Researcher: The target is an NHL repeat-containing protein from Bdelloidea, possibly a single domain of it: MDENGSLYVTDYGKAEVRRYRRGESQGTVVAGGNGSGNRLDQLSFPQYVFVDRDHSMYVSDQGNARVMKWVEGAKQGIVVAGGQGEGNGLTQLYYPRGVVVDQLGTVYVADGGNHRIMRWPKGATQGSVIVGGNGQEGQSNQLNGPIGLSFDRHGNLYVVDLGNHRVQKFNIDSNA

The starting minibinder is: MTVEIVLGPDGRIFASSVYPEDDDPDVLALFKAVLKPNKKVTAIVLSEDGEVKEEVVPAEDVEVYVEDGEIKVRIRLH

Here is the predicted structure of the unmutated complex.
């Protein structure tokens, strides 16, 4: 109600996310911060972060091949994508990069090492490949080391296909 | 602490290790404060002609701004 926005900063080396509020000279650890590791209260080489409207943090927990969700105030995270070992299966990720989450809680992750974008509906135990996984050439259904993604205000998904040096736009199909 | 931001040609953020929750001026000021001069920013910039560049710049060369309700980032190259 009287809450102000915050700045969230991922510390790759300390395996934590810090939140800074206005007037704070030092951040507060809000995810990880219990040593580097694979427990639910830990992170390992976390890279990128997305925060939803409920102040939940979604972290690409690269060293554990998973995306972690940390509800505000929680002492540990929830695995929302990957986390079944490093690999290319539908329950796995390899070198996850950028993450965005839509208003339904669906997680989209650039699964960079598998050259694909994965979609994980809220509560799903496995994901689906929405683009890529078909080779690393420059055809429109192929990606090479995707690193980031973003939605525009119309709900279109844009992907930075780093290895092919392009941004691609995808119209999310409601029947897919 | 390493700050890494993936940018499109229009300044749109595609991934970042630093996330401003909203476009409140105080949050944007915090963004700039966290990028203190002794920290460097790795920007992975995709140009409109398809060129991808990795730039490591001083934090003072990073501009954070709002355009059409979106937080965007521009880097100053020398």
């Amino acid at each position: 109600m009287d809450e102000n926005g915050s700045l969230y900063v991922t510390d790759y080396g300390k395996a934590e996310v810090r939140r800074y509020r206005r007037g704070e000279s030092q951040g507060t650890v809000v995810a990880g911060g219990n040593g580097s590791g694979n427990r639910l209260d830990q992170l390992s080489f976390p890279q990128y972060v997305f925060v939803d409207r409920d102040h939940s943090m979604y972290v690409s927990d690269q060293g554990n091949a998973r995306v972690m969700k940390w509800v505000e105030g929680a002492k540990q995270g929830i695995v929302v994508a990957g986390g079944q070992g490093e690999g290319n299966g539908l329950t796995q990720l390899y070198y996850p990069r950028g993450v965005v989450v839509d208003q339904l809680g669906t997680v989209y992750v650039a699964d960079g090492g598998n050259h694909r974008i994965m979609r994980w509906p809220k509560g799903a135990t496995q994901g689906s490949v929405i683009v890529g996984g078909n080779g690393q050439e420059g055809q429109s259904n192929q990606l090479n080391g995707p690193i980031g993604l973003s939605f525009d205000r119309h709900g279109n998904l844009y992907v930075v296909d780093l290895g092919n040096h392009r941004v691609q736009k995808f119209n999310i199909d409601s029947n897919a | 602490m390493t700050v890494e931001i993936v940018l499109g040609p229009d300044g749109r953020i595609f991934a970042s290790s630093v996330y401003p929750e909203d476009d409140d001026p105080d949050v944007l000021a915090l963004f700039k404060a966290v990028l203190k001069p002794n920290k460097k920013v790795t920007a992975i910039v995709l140009s409109e002609d398809g060129e991808v560049k990795e730039e490591v710049v001083p934090a003072e060369d990073v501009e954070v701004y709002v355009e059409d309700g979106e937080i965007k980032v521009r880097i100053r190259l020398h």

Modeller: All the structures and changes in binding here are predictions, not measurements.

Researcher: Compared with the starting design, our baseline, does A15I/V34K/G50K, that is A15->I/V34->K/G50->K, improve binding?

Modeller: No, predicted binding declines sharply, with no reliable pose. In the baseline, binder strand residue A15 rests against target Y48, helix residue V34 meets target L7 and Y20, and G50 grazes target H165. A branched side chain may crowd position 15, or lysine may suit the greasy L7 patch poorly, but the edits can't be separated.

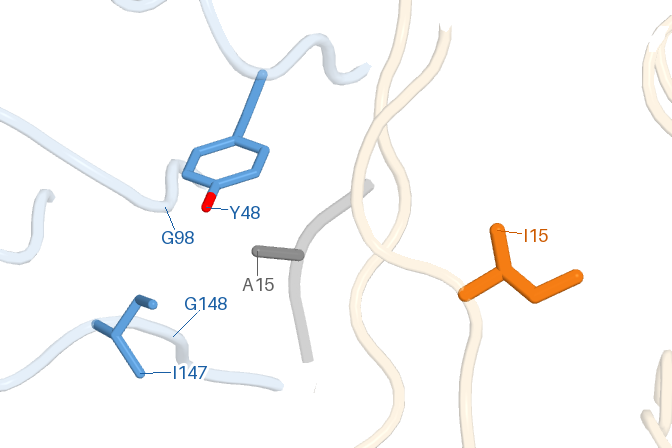
A15->I laid onto the baseline pose near target Y48, G98, I147 and G148, with the old side chain gray, the new one orange and target residues blue. Throughout, dashed lines are the polar contacts of just the one model drawn; only those that persist from model to model count as bonds in the text.

Researcher: How does S16->R/Y19->H/G50->S alter recognition of the target?

Modeller: Predicted recognition worsens greatly, and the binder finds no dependable placement. Its S16 and Y19 normally pair backbones with target V49 and Y8. Y19 also lies against target V49, F50 and V51 and hydrogen-bonds to the V51 backbone. Smaller, more polar histidine might fill that site badly, though either other edit could contribute.

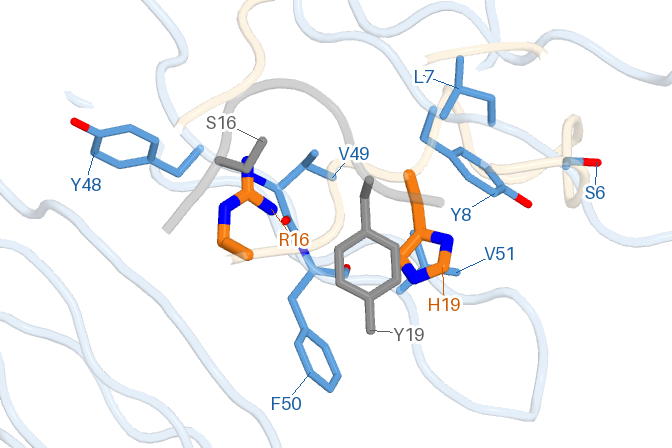
Y19->H and S16->R laid onto the baseline pose, with target Y8, V49, F50 and V51.

Researcher: I claim E21->D/G50->A binds better than the baseline. Do you agree?

Modeller: I disagree; it's predicted to be about equal, so the baseline stays. In the binder's loop, D21 keeps the hydrogen bonds to target S6 and H55, which may be what matters most. The shorter acid stops packing on target V51 and H55, picks up G5 and sits near the like-charged D2. Binder A50, like the glycine, only brushes target H165.

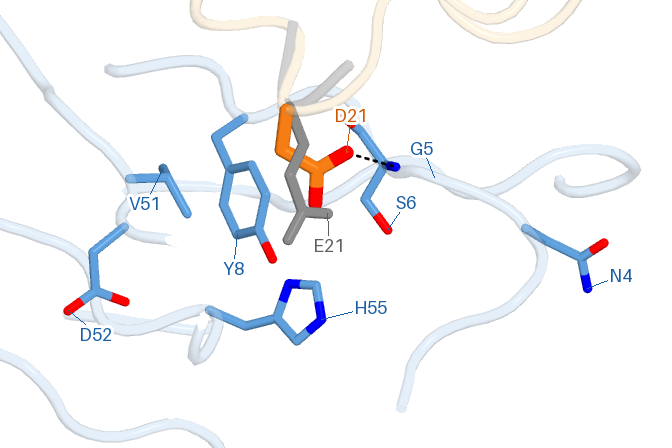
E21->D beside target G5, S6, Y8, V51 and H55.

Researcher: Is I13->S/F14->T/D26->Q worth pursuing?

Modeller: No, it's predicted to bind far worse, without a credible pose. Binder F14 spreads over target G148, L149, S150, Y158, V160 and V167, a largely nonpolar surface that threonine could hardly cover. That is my main suspect, since I13 has little contact, but the binder's D26 salt bridge to target R22 is also given up.

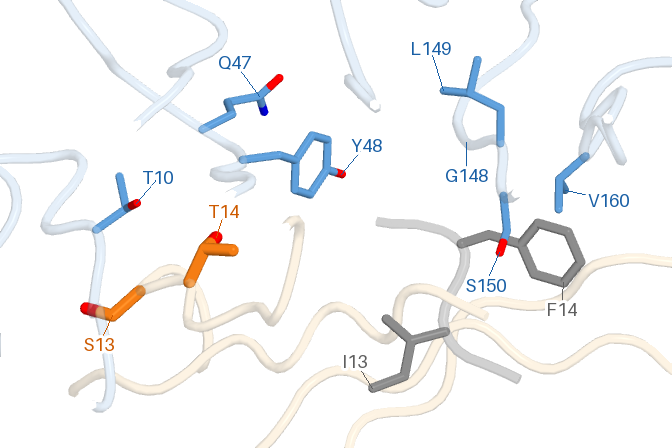
F14->T and I13->S laid onto the baseline pose, with target G148, L149, S150 and V160.

Researcher: How does F31->N/L46->W change affinity?

Modeller: It probably lowers it a great deal; the prediction settles on no clear complex. Binder F31 reaches from the helix to target L7, and strand residue L46 sits against target R166 and V167. Asparagine removes a hydrophobic contact and tryptophan may be too bulky, so either could be responsible.

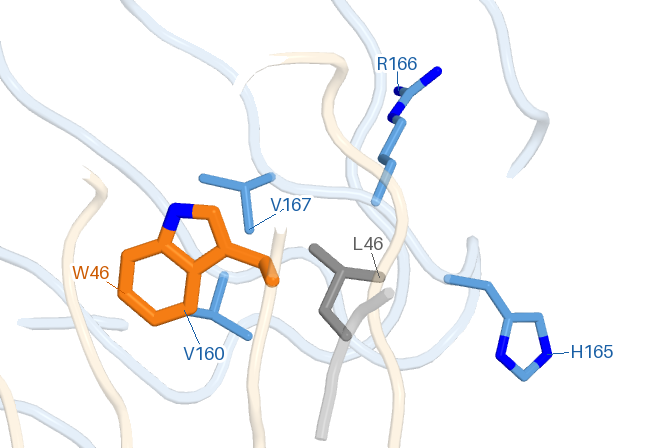
L46->W near target V160, H165, R166 and V167.

Researcher: Does A15->Q/D22->N improve on the baseline?

Modeller: Yes, predicted binding improves, and this becomes the baseline. Binder Q15 keeps the contact with target Y48, extends to G98 and G148, and hydrogen-bonds to the backbones of V99 and L149. An amide can satisfy backbone groups as alanine or isoleucine cannot. Binder position 22 only skims target G5 either way, so Q15 is the likelier cause. Nearby, binder F14 loses its backbone bond to target L149, while binder E4 gains a salt bridge to target R97.

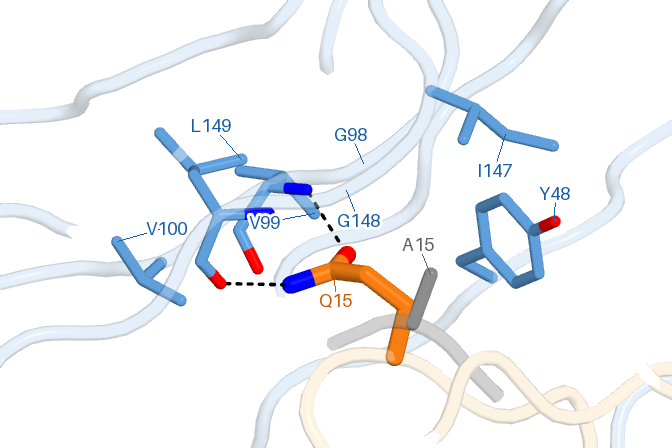
A15->Q among target Y48, G98, V99, G148 and L149.

Researcher: What does E4->S/P20->L/V27->G do to recognition?

Modeller: It's predicted to worsen it greatly. On the binder's first strand, S4 gives up the hydrogen bonds to target Q47 and Y48 and the R97 salt bridge. L20 still touches target L7 as proline did, but G27 loses target G5. Glycine may also loosen the binder's helix, though no edit is isolated.

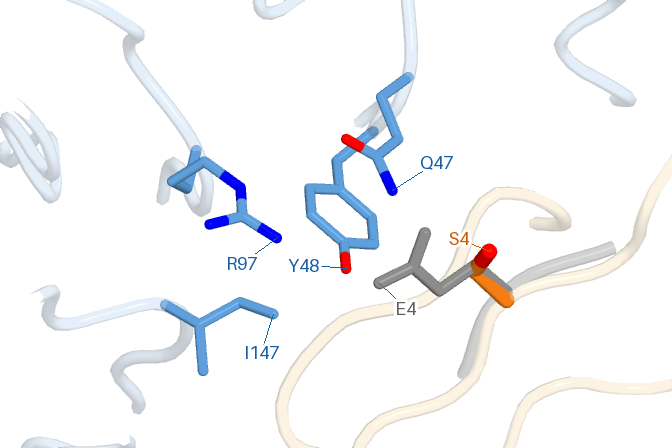
E4->S near target Q47, Y48 and R97.

Researcher: My claim is that F14->H/S16->M/L30->V beats the baseline. Agree?

Modeller: I disagree; it's expected to bind far worse and has no trustworthy pose. In the baseline, binder F14 covers target S150 and V160, S16 lightly touches Y48 and V49, and helix residue L30 nestles against L7, Y20 and R21. A more polar ring at 14 or a shorter reach at 30 could each weaken the packing.

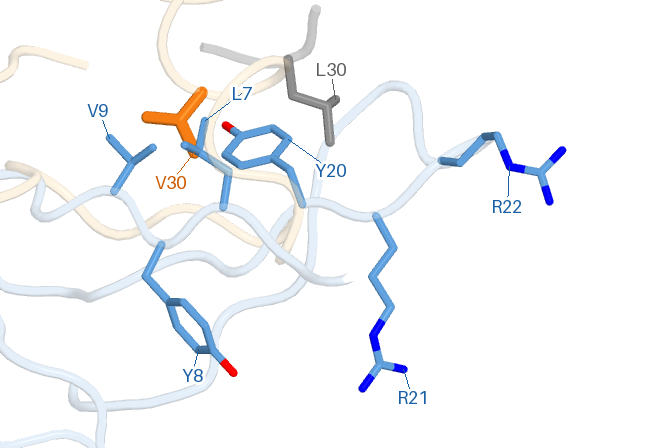
L30->V laid onto the baseline pose, with target L7, Y20 and R21.

Researcher: Should we pursue V6->I/S17->N/V56->F?

Modeller: Yes, it's predicted to bind better, and it is the new baseline. The contacts don't really explain why. Binder I6 keeps target I147 but not V160, N17 retains the backbone bond to target T10, and position 56 stays clear of the target. Elsewhere, binder R12 gains hydrogen bonds to target S150 and the F151 backbone, while E4 loses its salt bridge.

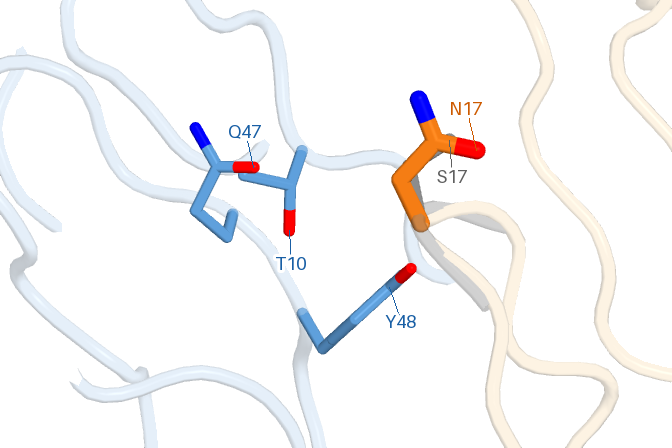
S17->N beside target T10, Q47 and Y48.

Researcher: What happens to affinity with T2->I/V27->I/L30->I?

Modeller: It probably falls steeply, as no convincing complex is predicted. Binder T2 has no lasting target contact, V27 lies on target G5 and S6, and L30 on target L7, Y20 and R21. Like valine, isoleucine branches close to the backbone, which may fit position 30 poorly, but that is an inference.

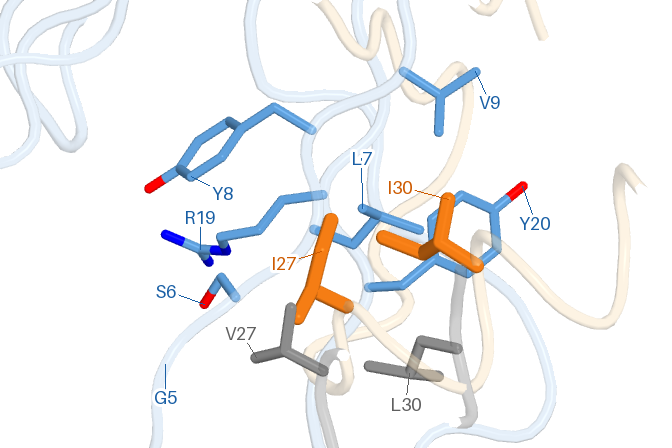
L30->I and V27->I laid onto the baseline pose, with target G5, S6, L7 and Y20.

Researcher: Is binding better than the baseline with E4->N/V27->I/L46->V?

Modeller: Yes, predicted binding improves, and these edits are carried forward. Binder N4 only grazes target Y48, I27 keeps G5 and S6, and V46 keeps V167 but leaves V160. The gain may come from elsewhere, as binder I44 now meets target L162 and M1 meets D11, although V34 loses L7 and V9. Evidently the glutamate at 4 is dispensable here and I27 is tolerated, which points to T2->I or L30->I in the previous trial.

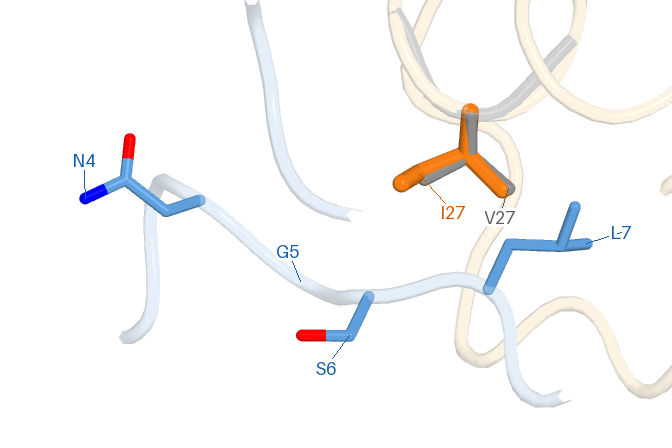
V27->I beside target G5, S6 and L7.

Researcher: How does V18->I/Y19->A affect recognition?

Modeller: Predicted recognition becomes far worse. Binder strand residue I18 lies on target L7 and V9 just as valine did. A19 keeps the backbone pairing with target Y8 and touches V49, but loses F50, V51 and the hydrogen bond to the V51 backbone. Strand pairing apparently can't make up for the missing tyrosine.

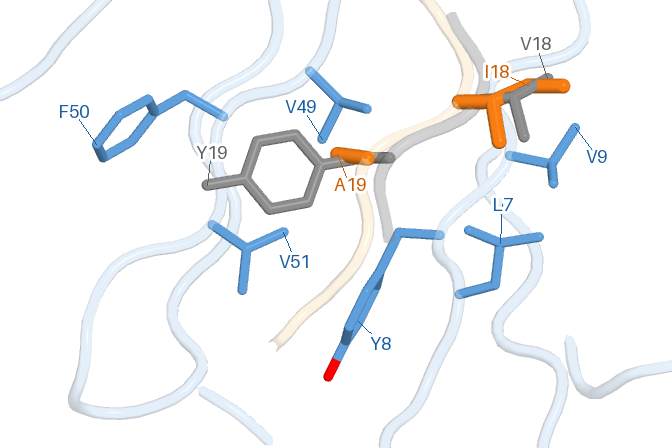
Y19->A and V18->I with target L7, Y8, V9, V49, F50 and V51.

Researcher: Suppose I claim Y19->A/P20->V is the better binder?

Modeller: I disagree; the prediction is far worse than the baseline. Binder A19 gives up the same contacts, while V20 still touches target L7. Both trials with Y19->A fare badly, which strengthens the case for tyrosine, though neither tests it alone.

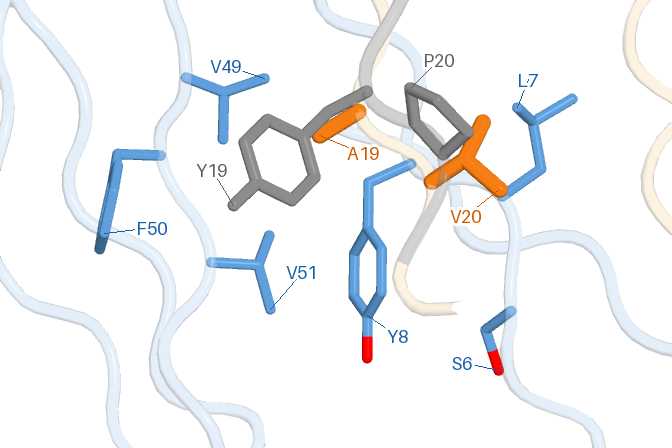
Y19->A and P20->V with target L7, Y8, V49, F50 and V51.

Researcher: Is P20->V/A43->V worth taking further?

Modeller: No, it's predicted to bind worse, though less drastically than with Y19->A. Binder V20 keeps target L7, and strand position 43 makes no stable target contact before or after. As in the previous trial, binder E21 loses a hydrogen bond to the target S6 backbone. Proline's rigidity may help position that loop, but A43->V could matter too.

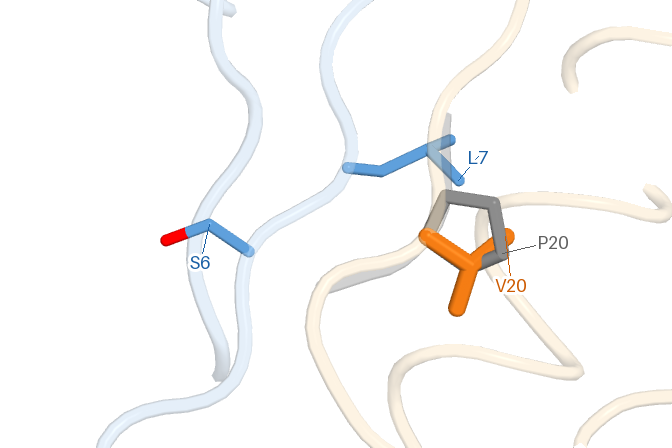
P20->V beside target S6 and L7.

Researcher: And how does M1->H/L30->W change affinity?

Modeller: Predicted affinity drops a long way. At the binder's N-terminus, H1 only brushes target V9 and D11, where methionine packed. W30 trades leucine's close fit against target L7, Y20 and R21 for glancing contact with L7, Y20, E24 and S25. The large ring seems not to fit, though the edits may share the blame.

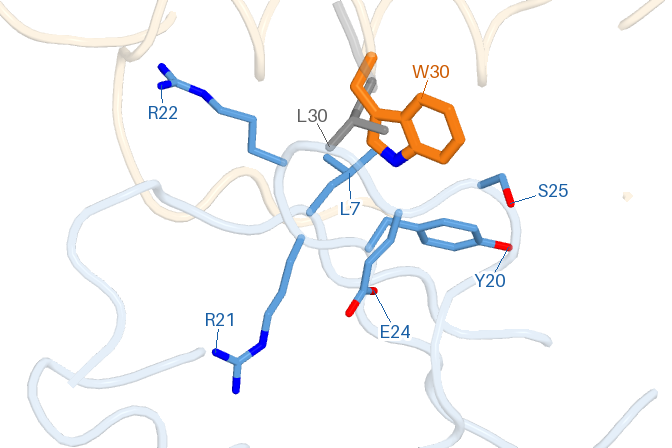
L30->W near target L7, Y20, R21, E24 and S25.

Researcher: Which design comes out best overall?

Modeller: The one carrying E4->N/V6->I/A15->Q/S17->N/D22->N/V27->I/L46->V/V56->F. It is predicted to bind far better than the start, with a confidently modelled interface.

Its sequence is: MTVNIILGPDGRIFQSNVYPENDDPDILALFKAVLKPNKKVTAIVVSEDGEVKEEFVPAEDVEVYVEDGEIKVRIRLH

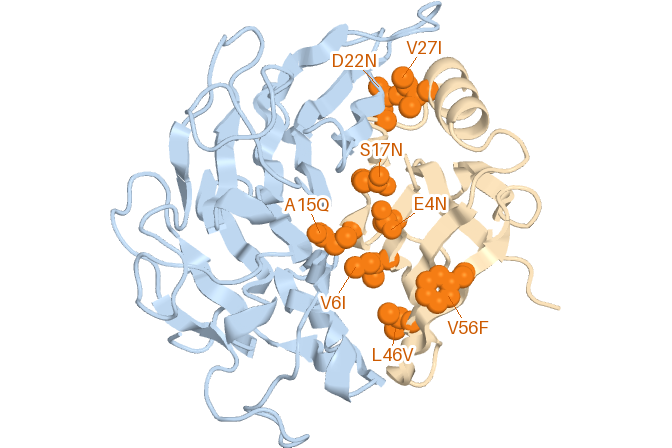
The final complex, with the target pale blue, the binder pale orange and the side chains that differ from the start as orange spheres.

Researcher: What does this target want from a binder?

Modeller: The predictions favor backbone pairing with the target's strands and adjoining loops: binder N17, Y19 and E21 with target T10, Y8 and S6, and binder G50 and V52 with target V167 and H165. For side chains, they favor tyrosine at binder 19 against target V49 to V51, phenylalanine at 14 over target V160, and glutamine at 15 reaching the target V99 and L149 backbones. Either acid at binder 21 can bond to target H55.

Target L7 draws hydrophobic packing from binder V18, P20, L30 and F31, while binder I6, I44 and V46 cover target I147, L162 and V167. The predictions discourage smaller or more polar residues at 14 and 19, replacing P20, and swapping L30 for valine, isoleucine or tryptophan. Since the edits come in groups, these preferences remain inferences.